# Tuning a nanobody against CesD2

Our target was the CesD2 protein from Enterobacterales.

Target sequence: MVDTFNDEVLNHYLEQKGYTIQKEFLCGSAFFIGWRIETSFFSLAYRLDEQELILCSFEARNQTGLNGPVLSLTRLLEELYHHFSGIKKISAMKSKIGSDSERQKREELFNYFIRKGAVQQETEDGIWFVMNVNS

Starting nanobody, numbered sequentially along its chain: EVQLVESGGGLVQPGGSLTLSCAASGFSIRRKIMAWYRQAPGKKRELVAAIDSKGNTDYMDSVKGRFTISRDNAKNSVYLQMNSLRAEDTAVYYCARISIAERGPDSWGQGTLVTVSS

Every structure and outcome here was computed, and only experiments could confirm them.

## Step 1: Ser28→Lys + Lys54→Tyr + Thr57→Leu

Introduced into the binder, Ser28→Lys + Lys54→Tyr + Thr57→Leu compromised predicted affinity, so the starting design remained our baseline. In CDR2, Lys54 had formed a salt bridge with target Asp7, hydrogen-bonded to the backbone of target Leu48 and leaned against target Asp49. Ser28 and Thr57 had only grazed the surface. Losing the lysine's charge was a plausible cause, but the variant could not be reliably positioned on the target.

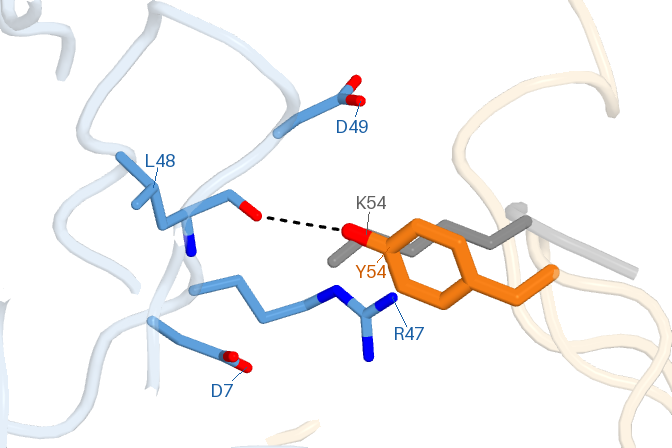
Lys54→Tyr, with the old side chain gray, the new one orange, and target Asp7, Arg47, Leu48 and Asp49 blue. Dashes in these pictures mark polar contacts in a single prediction; the text follows the consensus of the predictions, so the two can differ.

## Step 2: Ile33→Gln + Thr57→Val + Asp58→Phe

Taken together, Ile33→Gln + Thr57→Val + Asp58→Phe appeared binding-neutral in the predictions, and the baseline stood. In CDR1, glutamine lost most of the packing against the target's own Ile33. In CDR2, Phe58 kept contact with target Phe31 and reached target Ser29, while Val57 stayed marginal. Loss and gain may have cancelled.

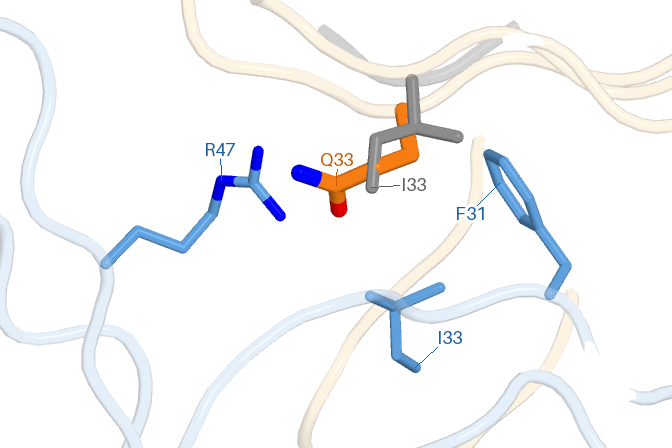
Binder Ile33→Gln beside target Phe31, Ile33 and Arg47.

## Step 3: Ser28→His + Asn56→Tyr + Asp58→Met

Ser28→His + Asn56→Tyr + Asp58→Met left the modelled hold on the target about as it was, and the set was not kept. His28 found no lasting partner, Tyr56 merely brushed target Phe31, and Met58 rested against that ring as aspartate had. The extra bulk apparently found little to do.

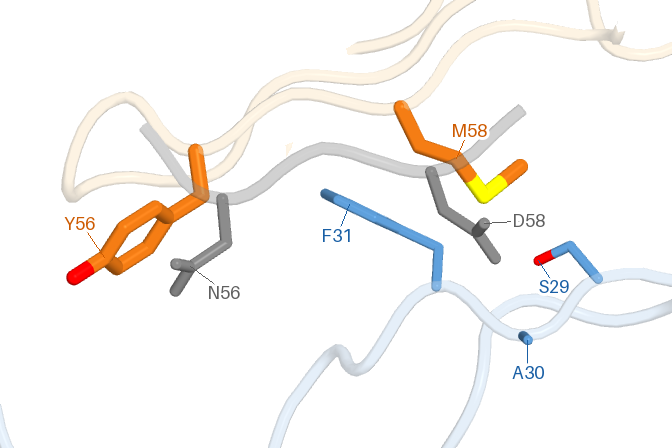
Asp58→Met and Asn56→Tyr near target Ser29, Ala30 and Phe31.

## Step 4: Ala101→Ile

Benchmarked against the baseline, the Ala101→Ile variant ranked about equally for predicted binding and was set aside. The larger CDR3 side chain settled against target Ser57. Elsewhere, binder Asp52 gained a salt bridge to target Arg47, and binder Ser53 a hydrogen bond to target Asp49. Notice that added contacts did not guarantee a better result.

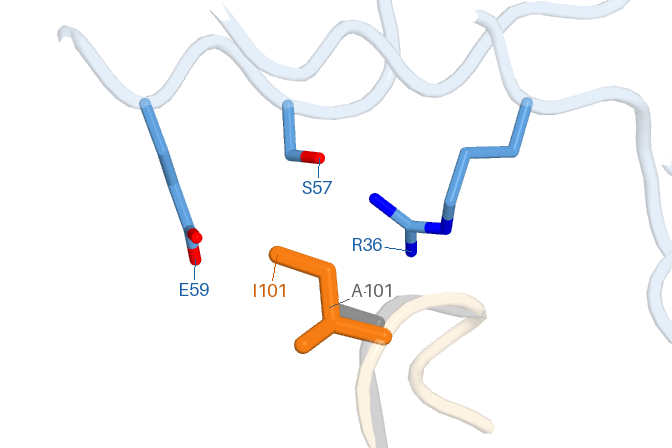
Ala101→Ile near target Arg36, Ser57 and Glu59, with the old binder laid onto the new pose.

## Step 5: Phe27→His

Placed in CDR1, Phe27→His roughly conserved computed affinity, leaving the baseline unchanged. Phenylalanine had skimmed target loop residues Glu124 and Asp125, and histidine made fuller contact with the latter. A polar ring can suit an acidic neighbor, but no clear benefit followed.

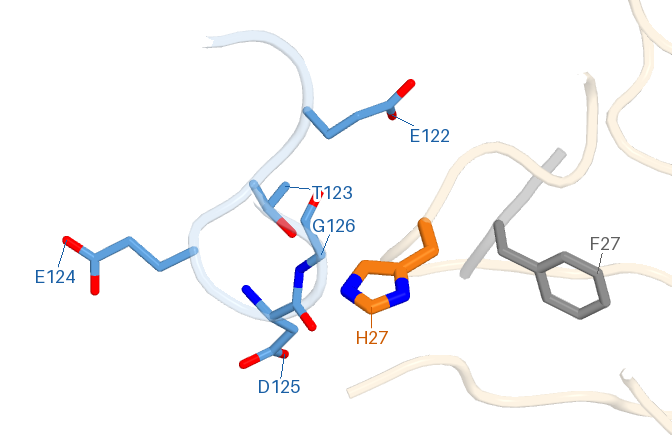
Phe27→His beside the target stretch from Glu122 to Gly126.

## Step 6: Ser28→Thr + Lys32→Arg + Ser53→Asn

As a group, Ser28→Thr + Lys32→Arg + Ser53→Asn appeared to favor predicted binding and gave us a new baseline. In CDR1, Thr28 took up contact with target Asp125, while Arg32 gave up that packing and only grazed target Met93. In CDR2, Asn53 preserved the hydrogen bond to target Arg47, which also gained a salt bridge from binder Asp52. No single substitution could take the credit.

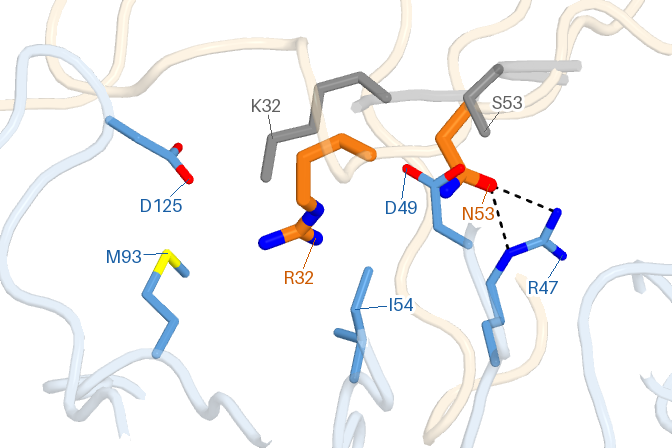
Ser53→Asn and Lys32→Arg with target Arg47, Asp49, Met93 and Asp125.

## Step 7: Gly104→Leu

Gly104→Leu left the predicted hold tighter and was carried forward. This CDR3 glycine had scarcely reached target Leu26, whereas leucine nestled against target Cys27, probably helping by covering that loop with a nonpolar side chain. Other contacts shifted too: binder Ile100 reached target Trp128 and binder Arg31 gained a backbone hydrogen bond to target Arg47, while the recent gains at binder Thr28 and Asp52 disappeared.

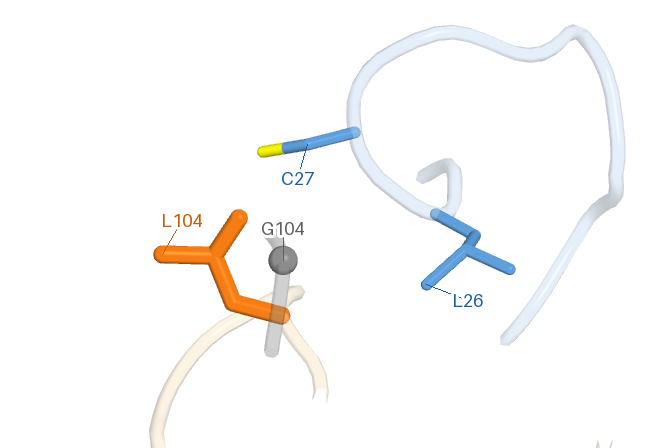
Gly104→Leu next to target Leu26 and Cys27.

## Step 8: Ile100→Val

Compared with that baseline, Ile100→Val ranked lower for computed binding and was dropped. This CDR3 isoleucine had lain against target Cys56 and Trp128; valine kept those partners and added target Met93. The local contacts therefore did not explain the decline. Losses elsewhere may have mattered, since binder Asp52 no longer packed against target Phe31, nor binder Arg103 against target Phe25.

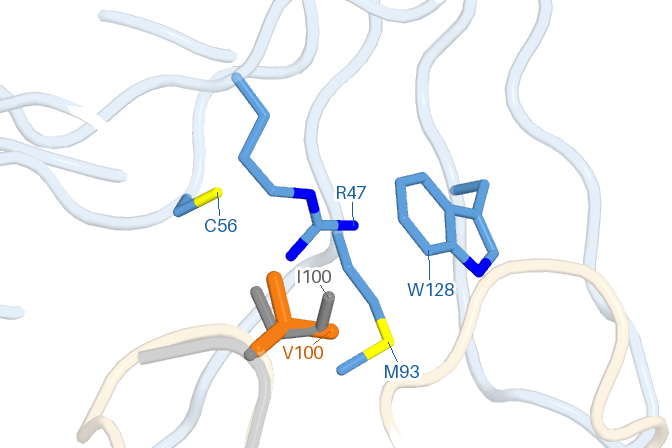
Ile100→Val among target Arg47, Cys56, Met93 and Trp128.

## Step 9: Met34→Leu + Asp52→Arg + Ile100→Met

Built into the binder, Met34→Leu + Asp52→Arg + Ile100→Met improved predicted affinity, and this became the baseline. In CDR2, Arg52 spanned target Phe31 and Phe32, where aspartate had met only the former; arginine's long chain and flat, positive tip generally suit aromatic rings. Met100 retained target Cys56 and Trp128, position 34 still had no stable partner, and binder Lys54 lost its hydrogen bond to target Leu48. Arg52 was an appealing explanation, though it was not tested alone.

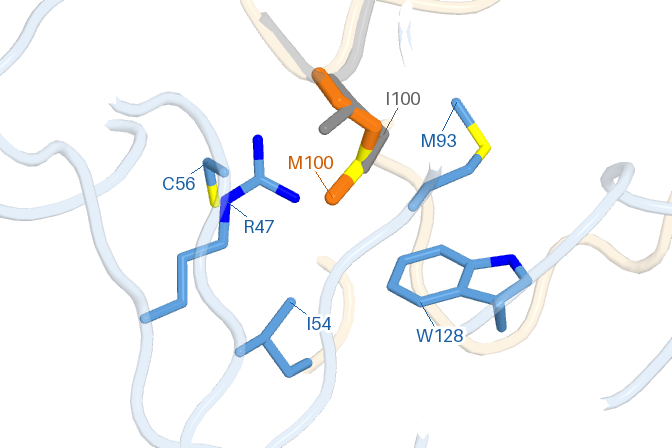
Ile100→Met with target Ile54, Cys56, Met93 and Trp128.

## Step 10: Thr28→Ser + Arg52→Asp + Arg103→Lys

In combination, Thr28→Ser + Arg52→Asp + Arg103→Lys appeared to disfavor modelled binding strongly, and the baseline held. Asp52 kept only a faint touch on target Phe31, and Ser28 had no consistent contact. In CDR3, Lys103 preserved the salt bridge to target Glu24 and the main-chain pairing with target Cys27, but lost arginine's packing there and its hydrogen bond to the backbone of target Phe25. Binder Met100 also left target Trp128, so we had several suspects.

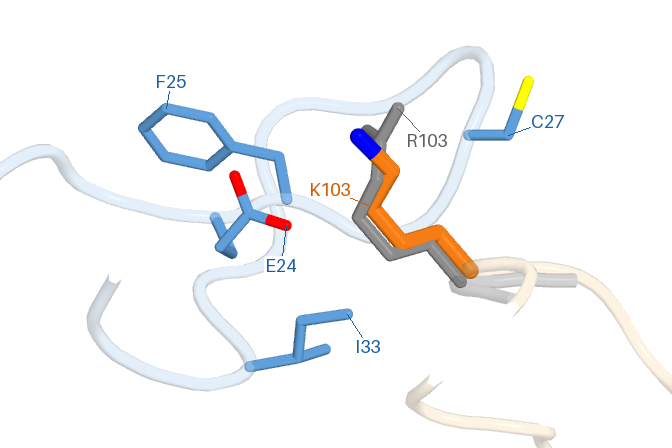
Arg103→Lys with target Glu24, Phe25, Cys27 and Ile33.

## Step 11: Arg30→His + Arg31→His + Ile33→Asp

Arg30→His + Arg31→His + Ile33→Asp left the computed hold looser, and the set was discarded. Both CDR1 arginines had formed salt bridges with target Glu52, and Arg31 had also lain along target Ile54 and Trp128. The shorter, mostly neutral histidines held on to nothing. Asp33 traded packing for a salt bridge with target Arg47, apparently too little compensation, and binder Arg52 now sat near that same positive charge.

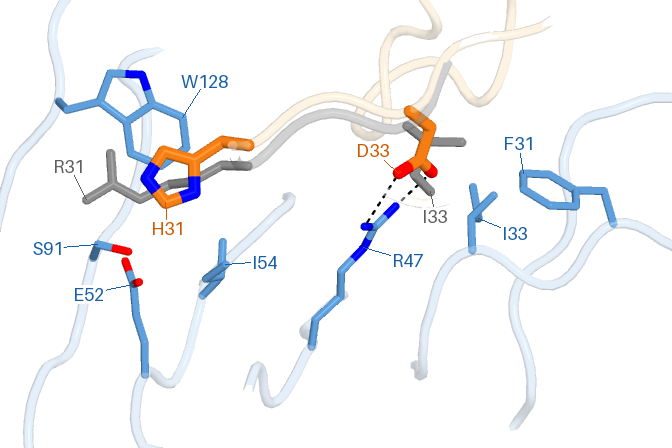
Arg31→His and Ile33→Asp facing target Ile33, Arg47, Glu52, Ile54 and Trp128.

## Step 12: Arg32→Ile + Arg103→Leu

Set against the baseline, the Arg32→Ile + Arg103→Leu variant ranked far lower for predicted binding and was not kept. Ile32 gained closer contact with target Asp125. Leu103 fitted against target Glu24, Ile33 and Cys56, but arginine's salt bridge and hydrogen bonds were gone, and binder Arg30 and Arg31 lost contacts as well. Nonpolar packing seemed a poor replacement for those polar links.

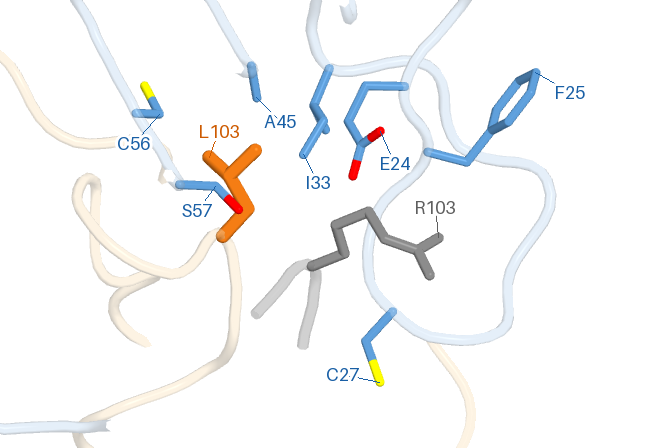
Arg103→Leu among target Glu24, Phe25, Cys27, Ile33 and Cys56.

## Step 13: Arg103→Gln

Introduced alone, Arg103→Gln compromised expected affinity, so arginine stayed. Glutamine kept the main-chain pairing with target Cys27 and contact with target Ile33, but offered target Glu24 only a hydrogen bond and missed the backbone of target Phe25. Binder Leu104 also slipped off target Cys27. This suggested that charge or reach mattered at position 103, beyond polarity alone.

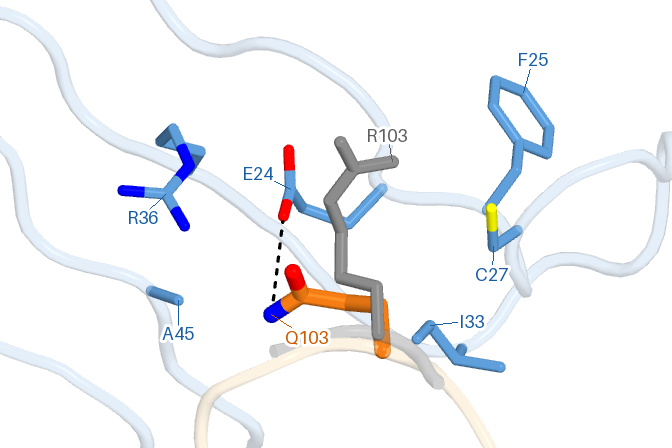
Arg103→Gln near target Glu24, Phe25, Cys27, Ile33 and Arg36.

## Step 14: Arg32→His + Asn53→Ser + Arg103→Leu

Taken as a set, Arg32→His + Asn53→Ser + Arg103→Leu appeared to disfavor predicted binding sharply and went no further. His32 gained a hydrogen bond to target Asp125, and position 53 stayed peripheral. Leu103 again lacked arginine's polar links, and binder Met100 lost target Cys56. A similarly large drop with different companions pointed toward the leucine.

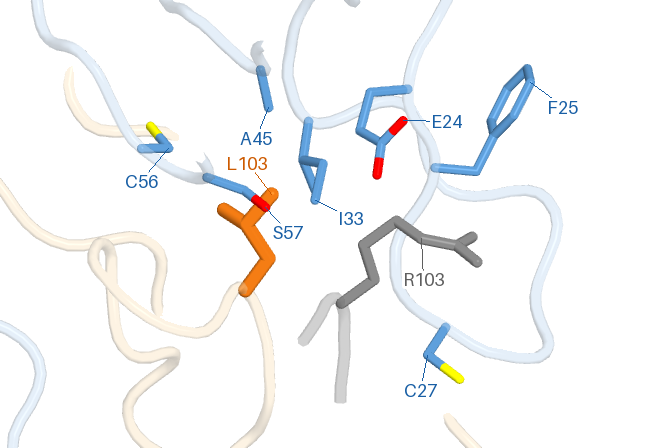
Arg103→Leu beside target Glu24, Cys27, Ile33, Ala45 and Cys56.

## Step 15: Arg52→Asp + Arg103→Lys

Arg52→Asp + Arg103→Lys left the modelled hold much looser, and the baseline remained. As in step 10, packing against target Phe31 and Phe32 faded, the hydrogen bond to target Phe25 vanished, and binder Met100 parted from target Trp128. Evidently the substitution at binder position 28 had not been needed for that fall.

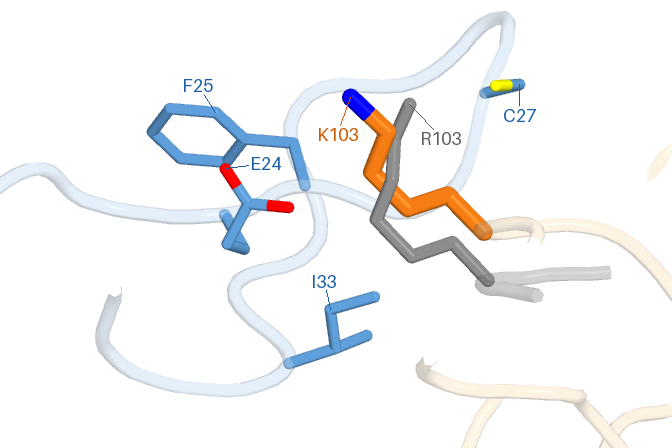
Arg103→Lys facing target Glu24, Phe25, Cys27 and Ile33.

## Step 16: Ile51→Leu + Arg103→Lys

Benchmarked against the baseline, Ile51→Leu + Arg103→Lys ranked about equally for computed binding and was not adopted. In CDR2, Leu51 lost a slight touch on target Phe31. Lys103 again missed target Phe25 but kept its salt bridge to target Glu24, while binder Gly26 gained a main-chain hydrogen bond with target Glu124. So lysine could be tolerated, which implicated Asp52, alone or together with lysine, in steps 10 and 15.

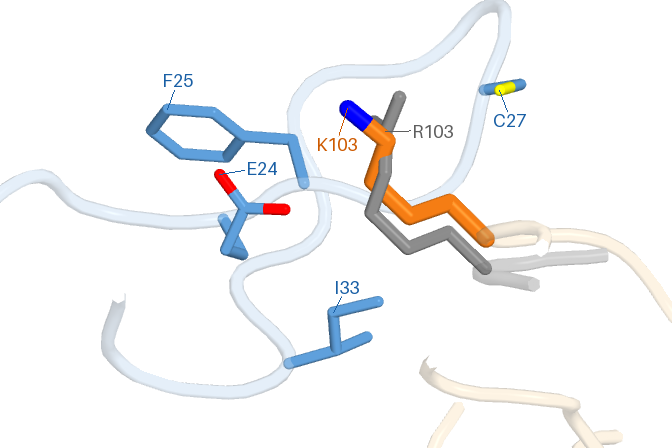
Arg103→Lys alongside target Glu24, Phe25, Cys27 and Ile33.

## Step 17: Ala50→Val + Asp58→Gly

Introduced into CDR2, Ala50→Val + Asp58→Gly improved predicted affinity, and both were kept. Val50 met target Phe31 as alanine had, Gly58 largely withdrew from it, and binder Gly26 paired with the backbone of target Glu124. More nonpolar bulk and less negative charge may have suited the ring, but the substitutions were not tested separately.

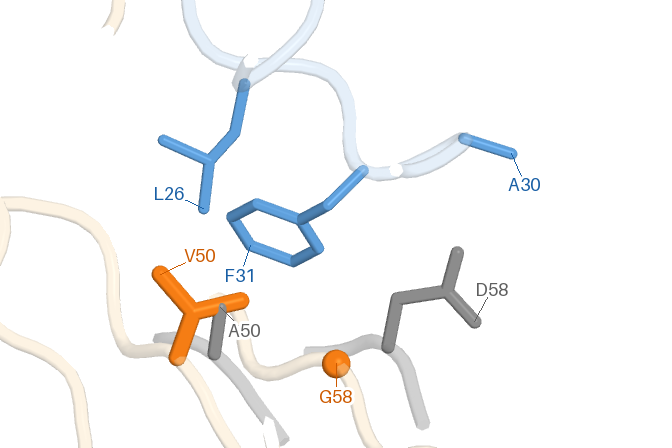
Ala50→Val and Asp58→Gly near target Leu26, Ala30 and Phe31.

## What CesD2 wanted from a binder

Step 17 gave us the best design, far ahead of the start in predicted binding and with a confidently modelled interface. It carried Ser28→Thr + Lys32→Arg + Met34→Leu + Ala50→Val + Asp52→Arg + Ser53→Asn + Asp58→Gly + Ile100→Met + Gly104→Leu.

Final sequence: EVQLVESGGGLVQPGGSLTLSCAASGFTIRRRILAWYRQAPGKKRELVAVIRNKGNTGYMDSVKGRFTISRDNAKNSVYLQMNSLRAEDTAVYYCARISMAERLPDSWGQGTLVTVSS

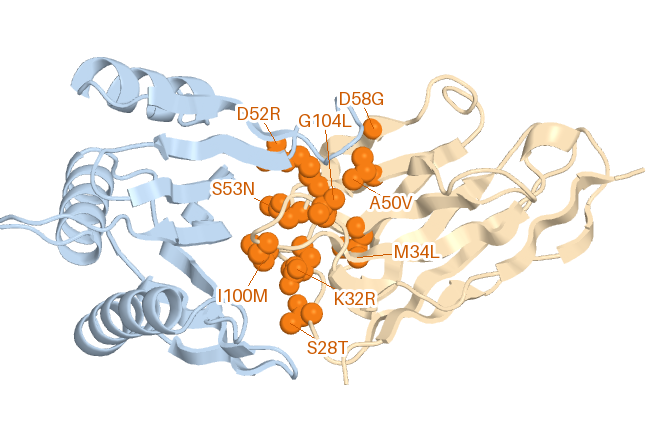
The final complex, with the target pale blue, the binder pale orange and the side chains that differ from the start as orange spheres.

So what did we learn? In CDR3, the predictions favored a long, positive side chain at 103 beside target Glu24, leucine at 104 against target Cys27, and methionine or isoleucine at 100 against target Cys56 and Trp128.

Elsewhere our evidence came from combined substitutions. In CDR2, the predictions favored Arg52 across target Phe31 and Phe32, Val50 together with Gly58, and a retained Lys54 facing target Asp7. In CDR1, they favored keeping Arg30 and Arg31 at target Glu52, with Arg31 also covering target Ile54 and Trp128.

They argued against leucine or glutamine at binder position 103, valine at 100, and probably aspartate at 52 or histidines at 30 and 31. Overall, the favored binder met this target's acidic residues with long, positive side chains and fitted closely against the nonpolar patches between them.